The target is a bacterial rhodanese domain-containing protein.

Target sequence: MHKTISTEELKKKLDARGADFILVDVLSKEKYAARHVPGAKNIPETPDYAKTFEAALQVPKETEIAVYCSSSTCHASVRAADTLEKAGYTNVLHYKDGIAGWEQAGLAFTPAE

Starting antibody Fv, each chain numbered sequentially: VH: QVQLVQSGAEVKKPGSSVKVSCKASGYTFTAYPIHWVRQAPGQGLEWIGYIFLILDEIEYNQKFKDKATITADESTNTAYMELSSLRSEDTAVYYCARNGYGIAYWGQGTLVTVSS VL: DIQMTQSPSTLSASVGDRVTITCSASSSVRFLHWYQQKPGKAPKLLIYTRSYLASGVPARFSGSGSGTEFTLTISSLQPDDFATYYCHQYFYTPYTFGQGTKVEVK

Predicted structure:
């Protein structure tokens, strides 16, 4: 069972400059390019996600990392969080509400409309 | 042990093109991005772009988008960067590099000299 | 694009001196790395993620800072440390470098 992060908590962390907090969008490159939470890095979920994650973004294992996908029913972010924890990342958060939660809160996306 | 070995120095005339190679060993080639970085004489470092095969991703610094073409050959574990329409300001050492923590593994550099 | 500005551009120092190099980003960056480069050689990673030493890097090197202001410190300069140092942000493309700081013999 992963720690979760709410939309309000996520916005607070993203607004805090200089924090060692990483937000990761696990959706496809095409979905990320269309819209994503501002400041998110796209690392699409792949079969060996821990290896792909390390290759894309090598950070210390204690780094605070939040992962998300499209909504609370999207399983890709849960699988990504599980995989990272098993690989030794000690501070993984799940942004469960994802794109849907960010939109419901009325918050802006990248790219801006 | 991660190694990146680049092709030798090139002397080219303006208007021509050059293709620099970067042969990788000591790791699963497709699993990590290869970056290209240049350094003009007496100047600092500039990031050109990368190729990340497992994600089917090639990304360019917009400054170099019409100048550089990055490719790779999985069968030979070799990345390539082609520079087109060479001008004297393209004279530089060109590095390939693989990420680790940051961009941690660097090739030896390839000097490309563009002169009349 | 995030601009990375180093200070000073050139620094004259003697063996044993404490050396401090600063790096300023035009907007907040999450990951800041430091590289050492000697003439005719590829850059070498010294510090990753602001303050972590790369493998094999001596403890006299340290990094600090956050947001837009970062510092590389060499606590007691050694002969091997005369080189050019670059800061680098590796999160938002293009992955920009500082212009470099040359540390040279006084």
């Amino acid at each position: 069972m992963h720690k979760t992060i709410s939309t309000e908590e996520l916005k607070k962390k993203l607004d805090a400059r200089g924090a060692d907090f990483i937000l990761v969008d696990v959706l496809s490159k095409e979905k990320y390019a269309a819209r994503h939470v501002p400041g998110a890095k796209n690392i699409p979920e792949t079969p060996d996600y821990a290896k792909t994650f390390e290759a894309a973004l090598q950070v210390p294992k204690e780094t605070e990392i939040a992962v998300y996908c499209s909504s609370s029913t999207c399983h890709a972010s849960v699988r990504a969080a599980d995989t990272l924890e098993k690989a030794g990342y000690t501070n993984v958060l799940h942004y469960k509400d994802g794109i849907a939660g960010w939109e419901q809160a009325g918050l802006a996306f990248t790219p801006a409309e | 042990q991660v190694q990146l070995v680049q092709s030798g120095a090139e002397v080219k005339k303006p208007g021509s093109s050059v293709k620099v190679s970067c042969k990788a060993s000591g790791y699963t080639f497709t699993a990590y991005p290869i970056h290209w970085v240049r350094q003009a004489p007496g100047q600092g470092l500039e990031w050109i772009g990368y190729i990340f095969l497992i994600l089917d991703e090639i990304e360019y610094n917009q400054k170099f988008k019409d100048k550089a073409t990055i490719t790779a050959d999985e069968s030979t574990n070799t990345a390539y960067m082609e520079l087109s329409s060479l001008r004297s300001e393209d004279t530089a050492v060109y590095y390939c590099a693989r990420n680790g923590y940051g961009i941690a593994y660097w090739g030896q550099g390839t000097l490309v000299t563009v002169s009349s | 694009d995030i601009q990375m500005t180093q200070s000073p551009s050139t620094l004259s120092a003697s063996v044993g001196d404490r050396v401090t190099i600063t790096c300023s980003a035009s907007s907040s960056v999450r990951f800041l790395h430091w590289y050492q480069q000697k003439p005719g050689k590829a850059p070498k990673l010294l510090i990753y993620t602001r303050s972590y030493l790369a493998s094999g890097v001596p403890a006299r090197f340290s990094g600090s800072g956050s947001g837009t202001e970062f510092t590389l410190t060499i606590s007691s300069l050694q002969p091997d440390d005369f080189a050019t140092y670059y800061c680098h942000q590796y999160f938002y493309t293009p992955y920009t470098f500082g212009q470099g700081t040359k540390v040279e013999v006084k």

All structures and binding effects described here came from computation rather than measurement.

## Step 1: Heavy-chain 32 and 101

Heavy-chain Y32I and Y101K together reduced predicted binding. They replaced tyrosines in CDR-H1 and CDR-H3 with a branched hydrocarbon and a flexible cation. Neither the starting design nor this variant could be placed reliably on the target, so contacts offered no explanation. The start remained the working design.

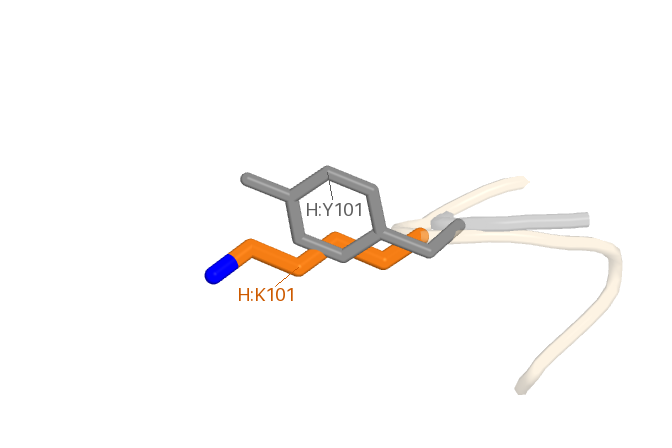
Heavy-chain Y101K, with the old binder overlaid on the new pose and no target residue near enough to draw; close-ups show old side chains gray, new ones orange and target residues blue. Only one of the repeated predictions is pictured each time, with dashes for its possible hydrogen bonds; a bond that most other predictions lack is treated as absent in the text.

## Step 2: Light-chain 52

Light-chain Y52R, in CDR-L2, improved predicted binding. The complex now had a well-defined arrangement, with Arg52 lying against target Pro60 and forming a salt bridge to target Glu62. Arginine probably suited this loop because it offered both a hydrocarbon stem for the proline and the positive charge that tyrosine lacked. The edit was kept.

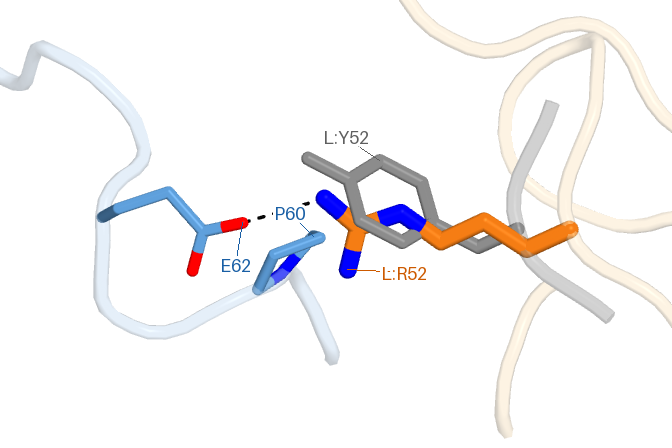
Light-chain Y52R with target Pro60 and Glu62.

## Step 3: Heavy-chain 100 and light-chain 95

Heavy-chain G100R with light-chain Y95S left predicted binding essentially unchanged. In CDR-H3, Gly100 had only grazed target Gln58, whereas Arg100 hydrogen-bonded to it through the binder's backbone. In CDR-L3, the short serine lost the tyrosine's hydrogen bond to target Lys41. These and nearby gains and losses may have cancelled, and neither edit was kept.

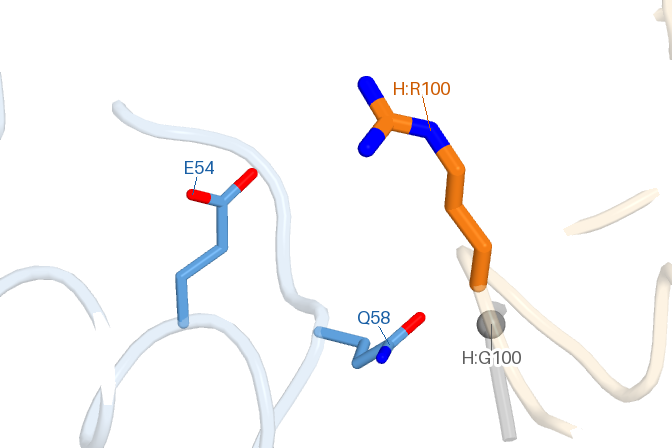
Heavy-chain G100R with target Glu54 and Gln58.

## Step 4: Light-chain 52 and 92

Computed binding went down sharply with light-chain R52G and Y92Q, and the variant had no reliable placement. Glycine removed the side chain that had paired with target Glu62. Glutamine replaced a CDR-L3 tyrosine that had rested on target Gly39 and hydrogen-bonded to its backbone. Losing the arginine plausibly mattered, given step 2, although the effects were not separated. Both edits were dropped.

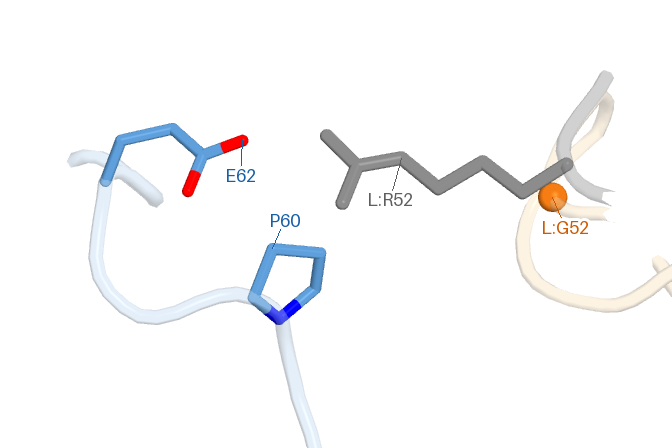
Light-chain R52G, overlaid on the earlier design's pose, with target Pro60 and Glu62.

## Step 5: Heavy-chain 32 and 100

Heavy-chain Y32F plus G100L was predicted to be very harmful. Tyr32 had contacted target Ala55, and Gly100 had sat beside target Gln58, but the variant's position was uncertain. The missing hydroxyl or the added greasy bulk could have been responsible. Lack of room alone seemed unlikely, since position 100 had accepted arginine. The pair was discarded.

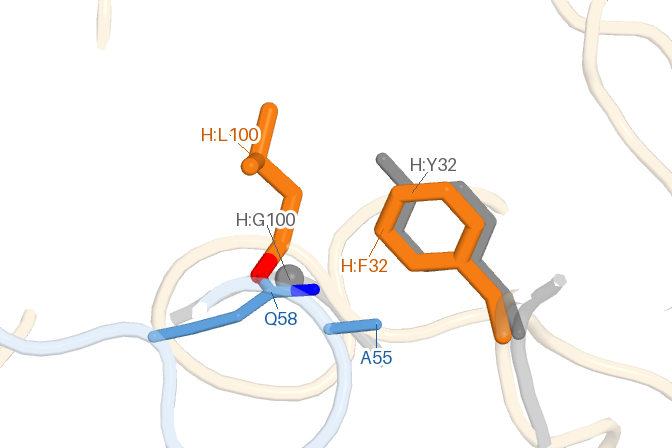
Heavy-chain Y32F and G100L with target Ala55 and Gln58.

## Step 6: Heavy-chain 54

With heavy-chain I54V, in CDR-H2, predicted affinity rose substantially. Ile54 had made no consistent contact, and Val54 merely brushed target Thr52, too little to explain the gain. Removing one carbon may have let the loop settle better against the target. Val54 joined the working design.

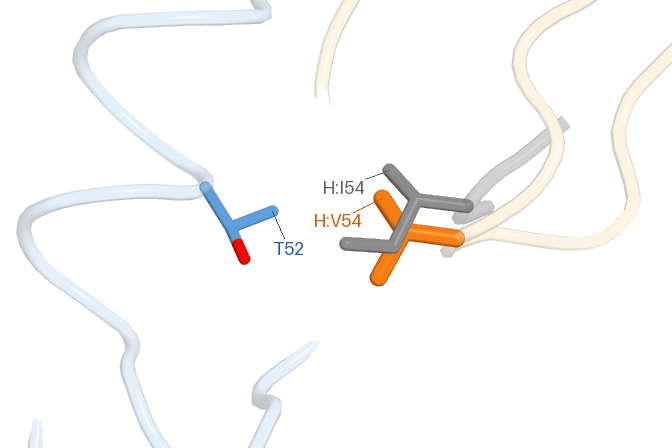
Heavy-chain I54V with target Thr52.

## Step 7: Heavy-chain 55

Heavy-chain L55W greatly reduced predicted binding. This CDR-H2 leucine had nestled against target Pro44 and Thr52, and with tryptophan the complex could no longer be modelled with confidence. The rigid double ring was probably too large for that spot, so leucine stayed.

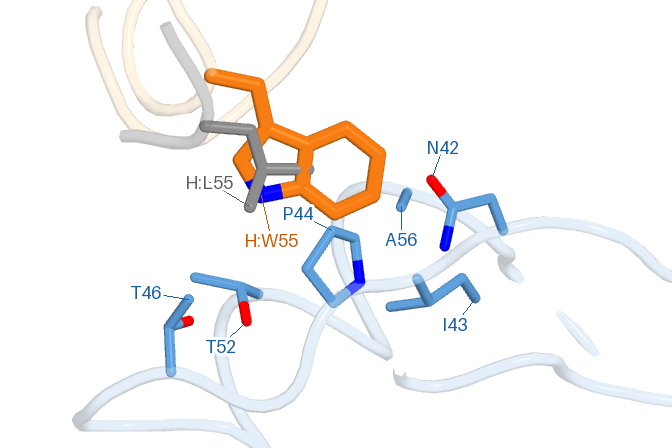
Heavy-chain L55W with target Asn42, Ile43, Pro44, Thr46, Thr52 and Ala56.

## Step 8: Heavy-chain 99 and light-chain 91

Predicted affinity fell steeply with heavy-chain N99Y and light-chain F91D, and no dependable arrangement emerged. Asn99, in CDR-H3, had hydrogen-bonded to the backbone of target Ala55. Phe91, in CDR-L3, had covered target Ile22, Lys41 and Leu57, with its own backbone bonded to Lys41. Aspartate was an unpromising match for that largely nonpolar patch, but either edit could have caused the fall. Neither was retained.

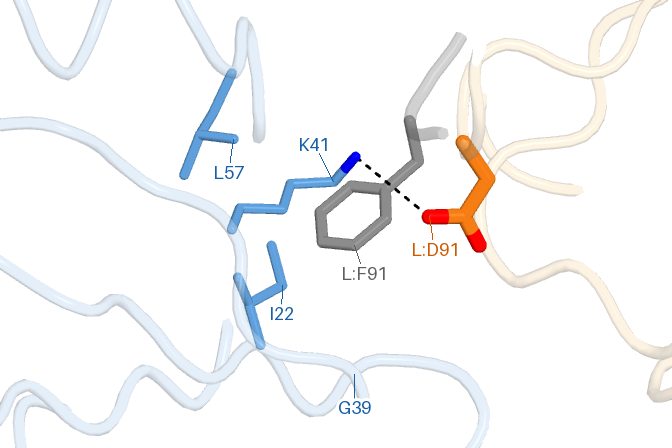
Light-chain F91D with target Ile22, Gly39, Lys41 and Leu57.

## Step 9: Light-chain 30

Light-chain R30F, in CDR-L1, was predicted to be harmful. Arginine had hydrogen-bonded to the backbone of target Phe21, while phenylalanine only leaned on target Ala19. Exposed backbone in this loop apparently favored a hydrogen-bond donor over a nonpolar ring. Arg30 remained.

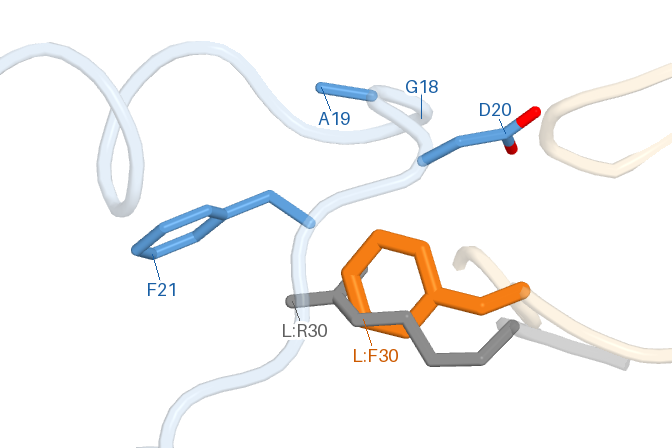
Light-chain R30F with target Gly18, Ala19, Asp20 and Phe21.

## Step 10: Heavy-chain 99

On its own, heavy-chain N99Y sent computed binding far down. The bond to target Ala55 gave way to one between the binder's backbone and target Gln58. Elsewhere, heavy-chain Leu55 left target Pro44, and light-chain Tyr92 lost its bond to target Gly39, suggesting that the larger ring shifted both chains. The edit was dropped. Because it was so damaging alone, step 8 could not establish the cost of F91D.

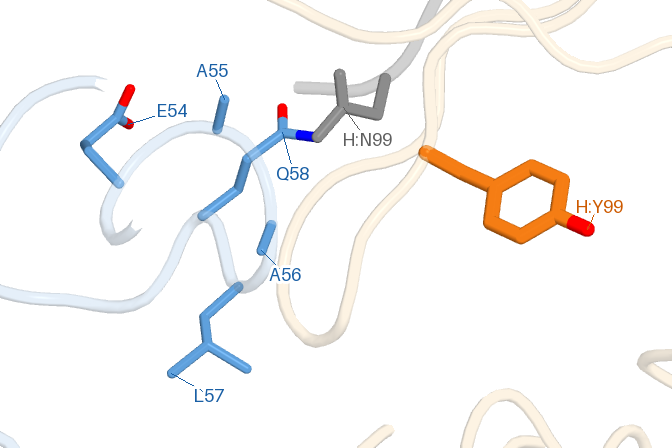
Heavy-chain N99Y with target residues Glu54 through Gln58.

## Step 11: Light-chain 90

Predicted binding was reduced by light-chain Y90V, in CDR-L3. Tyrosine had lain against target Leu57, whereas valine made no lasting contact, probably because it was too short. A new contact between heavy-chain Asn99 and target Gln58 did not compensate, and Tyr90 stayed.

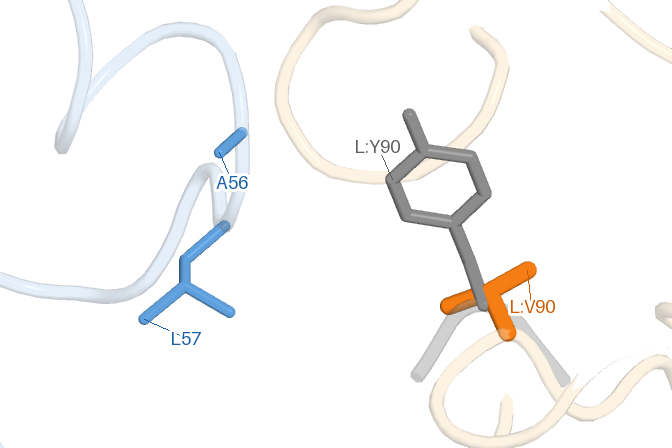
Light-chain Y90V with target Ala56 and Leu57.

## Step 12: Heavy-chain 32 and light-chain 92

Heavy-chain Y32R with light-chain Y92N lowered predicted affinity. Arg32 preserved the contact with target Ala55 and added a salt bridge to target Glu54, but the shorter Asn92 lost the bond to target Gly39. An extra charge pair thus did not guarantee a better design, whichever edit was at fault. Both tyrosines were retained.

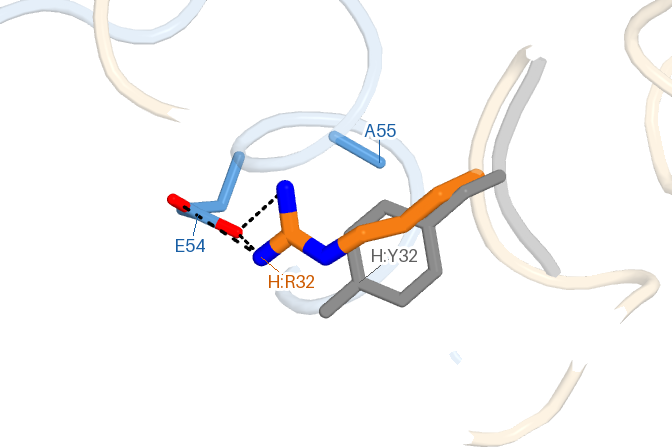
Heavy-chain Y32R with target Glu54 and Ala55.

## Step 13: Heavy-chain 31 and light-chain 95

Computed binding went up with heavy-chain A31D and light-chain Y95Q. In CDR-H1, alanine had just reached target Ala55, while aspartate met target Lys51 in a salt bridge. Gln95 gave up the bond to target Lys41. Other light-chain contacts shifted: Arg30 and Tyr90 gained bonds to the target backbone, while Phe91 left target Leu57 and Tyr92 lost its bond to target Gly39. The charge pair was a plausible source of the gain, though it was not isolated. Both edits were carried forward.

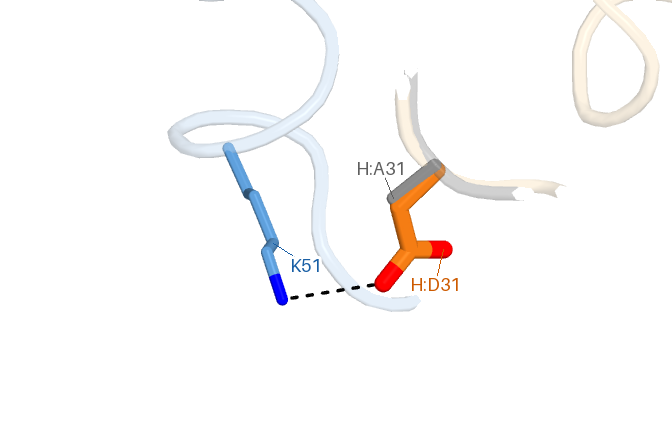
Heavy-chain A31D with target Lys51.

## Step 14: Light-chain 30 and 50

Light-chain R30W and R50N were together predicted to be harmful. Tryptophan spread across target Ala19 to Ile22 but lost the arginine's bonds to the backbone of Ala19 and Phe21. Asn50, in CDR-L2, lost a salt bridge to target Asp20. As in step 9, aromatic packing seemed a poor substitute for hydrogen bonding, although here the second edit clouded the reading. Neither was adopted.

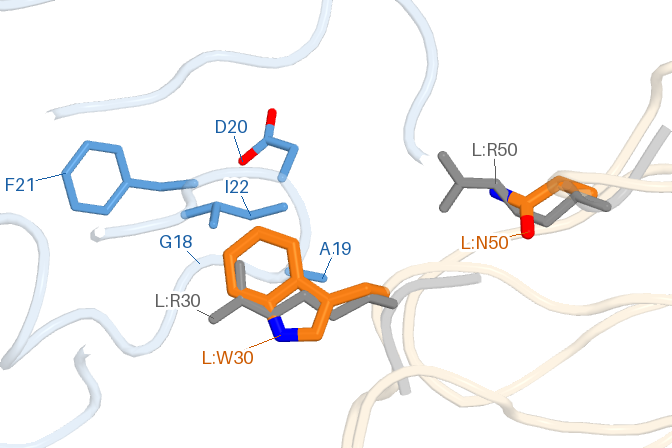
Light-chain R30W and R50N with target residues Gly18 through Ile22.

## Step 15: Heavy-chain 103 and light-chain 50

Heavy-chain I103L with light-chain R50T improved predicted binding. Position 103, in CDR-H3, had no stable target contact before or after, and Thr50 gave up the salt bridge to target Asp20, which was evidently dispensable here. Within the light chain, His33 gained a hydrogen bond to target Gln58 and Phe91 returned to target Leu57, while Arg52 left target Pro60 and Tyr90 lost its bond to the Leu57 backbone. The benefit may have come indirectly from this resettling. Both edits entered the working design.

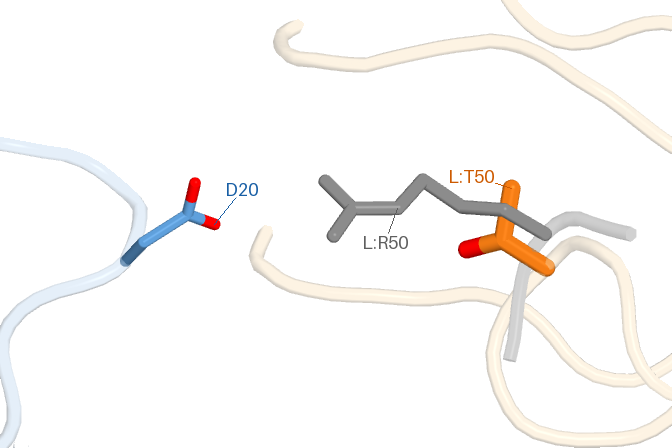
Light-chain R50T with target Asp20.

## Step 16: Heavy-chain 100

Heavy-chain G100R alone was predicted to be harmless, with no clear benefit. Glycine had skimmed target Glu54, Ala55 and Gln58, while arginine packed against Glu54 and formed a salt bridge. The cost of immobilizing a long side chain and stripping water from the charges may have offset the attraction. Glycine stayed.

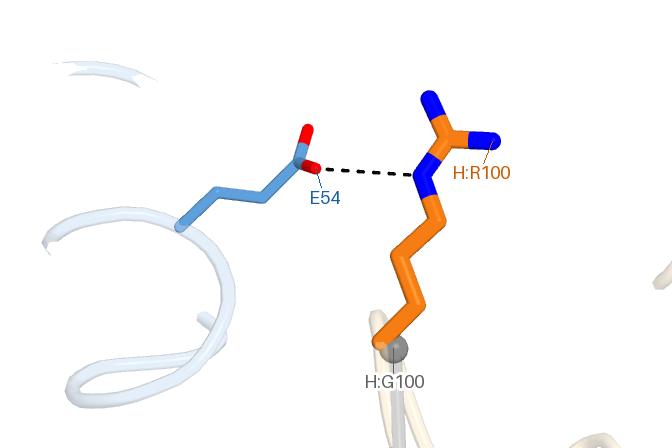
Heavy-chain G100R with target Glu54.

## Step 17: Light-chain 31 and 54

Predicted binding was about unchanged by light-chain F31Y and A54E. Either ring at CDR-L1 position 31 rested on target Val59 and Pro60, so the hydroxyl appeared to add little. Position 54, in CDR-L2, engaged the target with neither side chain. The working design was left as it was.

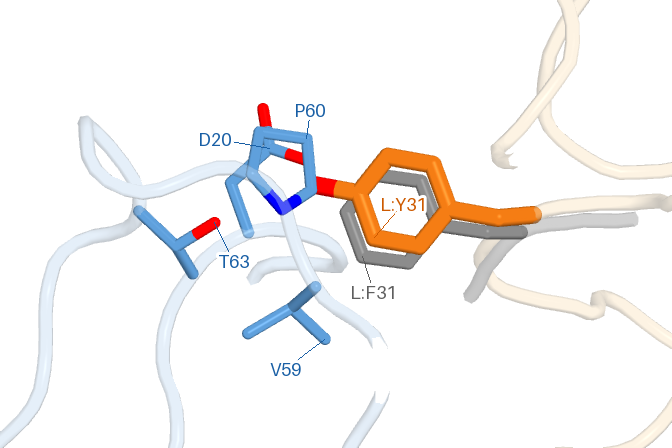
Light-chain F31Y with target Asp20, Val59, Pro60 and Thr63.

## Step 18: Heavy-chain 55 and 100

Heavy-chain L55N and G100S caused a large fall in predicted affinity. Polar Asn55 lost the leucine's packing on target Pro44 and Thr52, and Ser100 only grazed target Gln58. Neighboring contacts rearranged, with heavy-chain Phe52 leaving target Ala56 and heavy-chain Val54 moving from target Thr46 to Asp48. Loss of the leucine was the likelier cause, though serine could have contributed. Both edits were dropped.

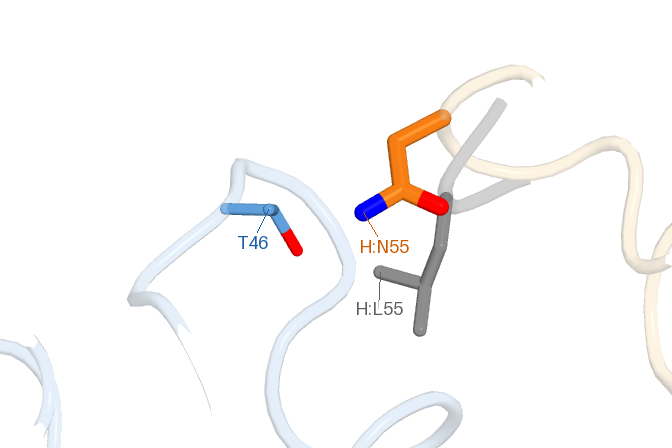
Heavy-chain L55N, with the old binder overlaid on the new pose, beside target Thr46.

## The resulting design

The best design came from step 15, with a confidently modelled interface and predicted binding far above the start. It carried heavy-chain A31D, I54V and I103L and light-chain R50T, Y52R and Y95Q.

Final sequence: VH: QVQLVQSGAEVKKPGSSVKVSCKASGYTFTDYPIHWVRQAPGQGLEWIGYIFLVLDEIEYNQKFKDKATITADESTNTAYMELSSLRSEDTAVYYCARNGYGLAYWGQGTLVTVSS VL: DIQMTQSPSTLSASVGDRVTITCSASSSVRFLHWYQQKPGKAPKLLIYTTSRLASGVPARFSGSGSGTEFTLTISSLQPDDFATYYCHQYFYTPQTFGQGTKVEVK

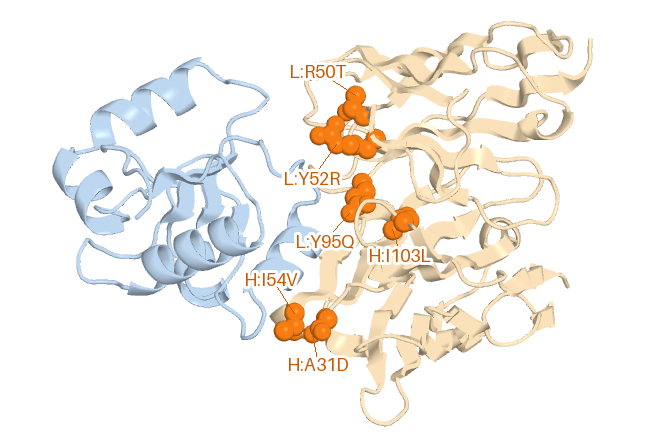
The whole final complex, with the target pale blue, the binder pale orange and side chains that differ from the start as orange spheres.

On the heavy chain, the predictions favored compact nonpolar residues in CDR-H2: Val54 against target Thr46, and Leu55 against target Pro44 and Thr52. They also favored the small, polar Asn99 at the backbone of target Ala55. Asp31 complemented target Lys51, although it arrived with another edit. Tyr32 and Phe52 covered the target helix around Ala55, and Tyr101 lay across target Glu54, Gln58 and Val59.

On the light chain, the predictions favored Arg52 opposite target Glu62, Arg30 donating hydrogen bonds to the target backbone at Gly18, Ala19 and Phe21, and Tyr90 reaching the target loop around Gln58. Phe91 covered target Ile22, Lys41 and Leu57, and either phenylalanine or tyrosine at position 31 suited target Val59 and Pro60.

The predictions argued against tryptophan at heavy-chain 55 and probably a polar residue there, tyrosine at heavy-chain 99, aromatic rings at light-chain 30 and a short side chain at light-chain 90. Salt bridges to target Glu54 brought no evident gain, and the one to target Asp20 could be spared.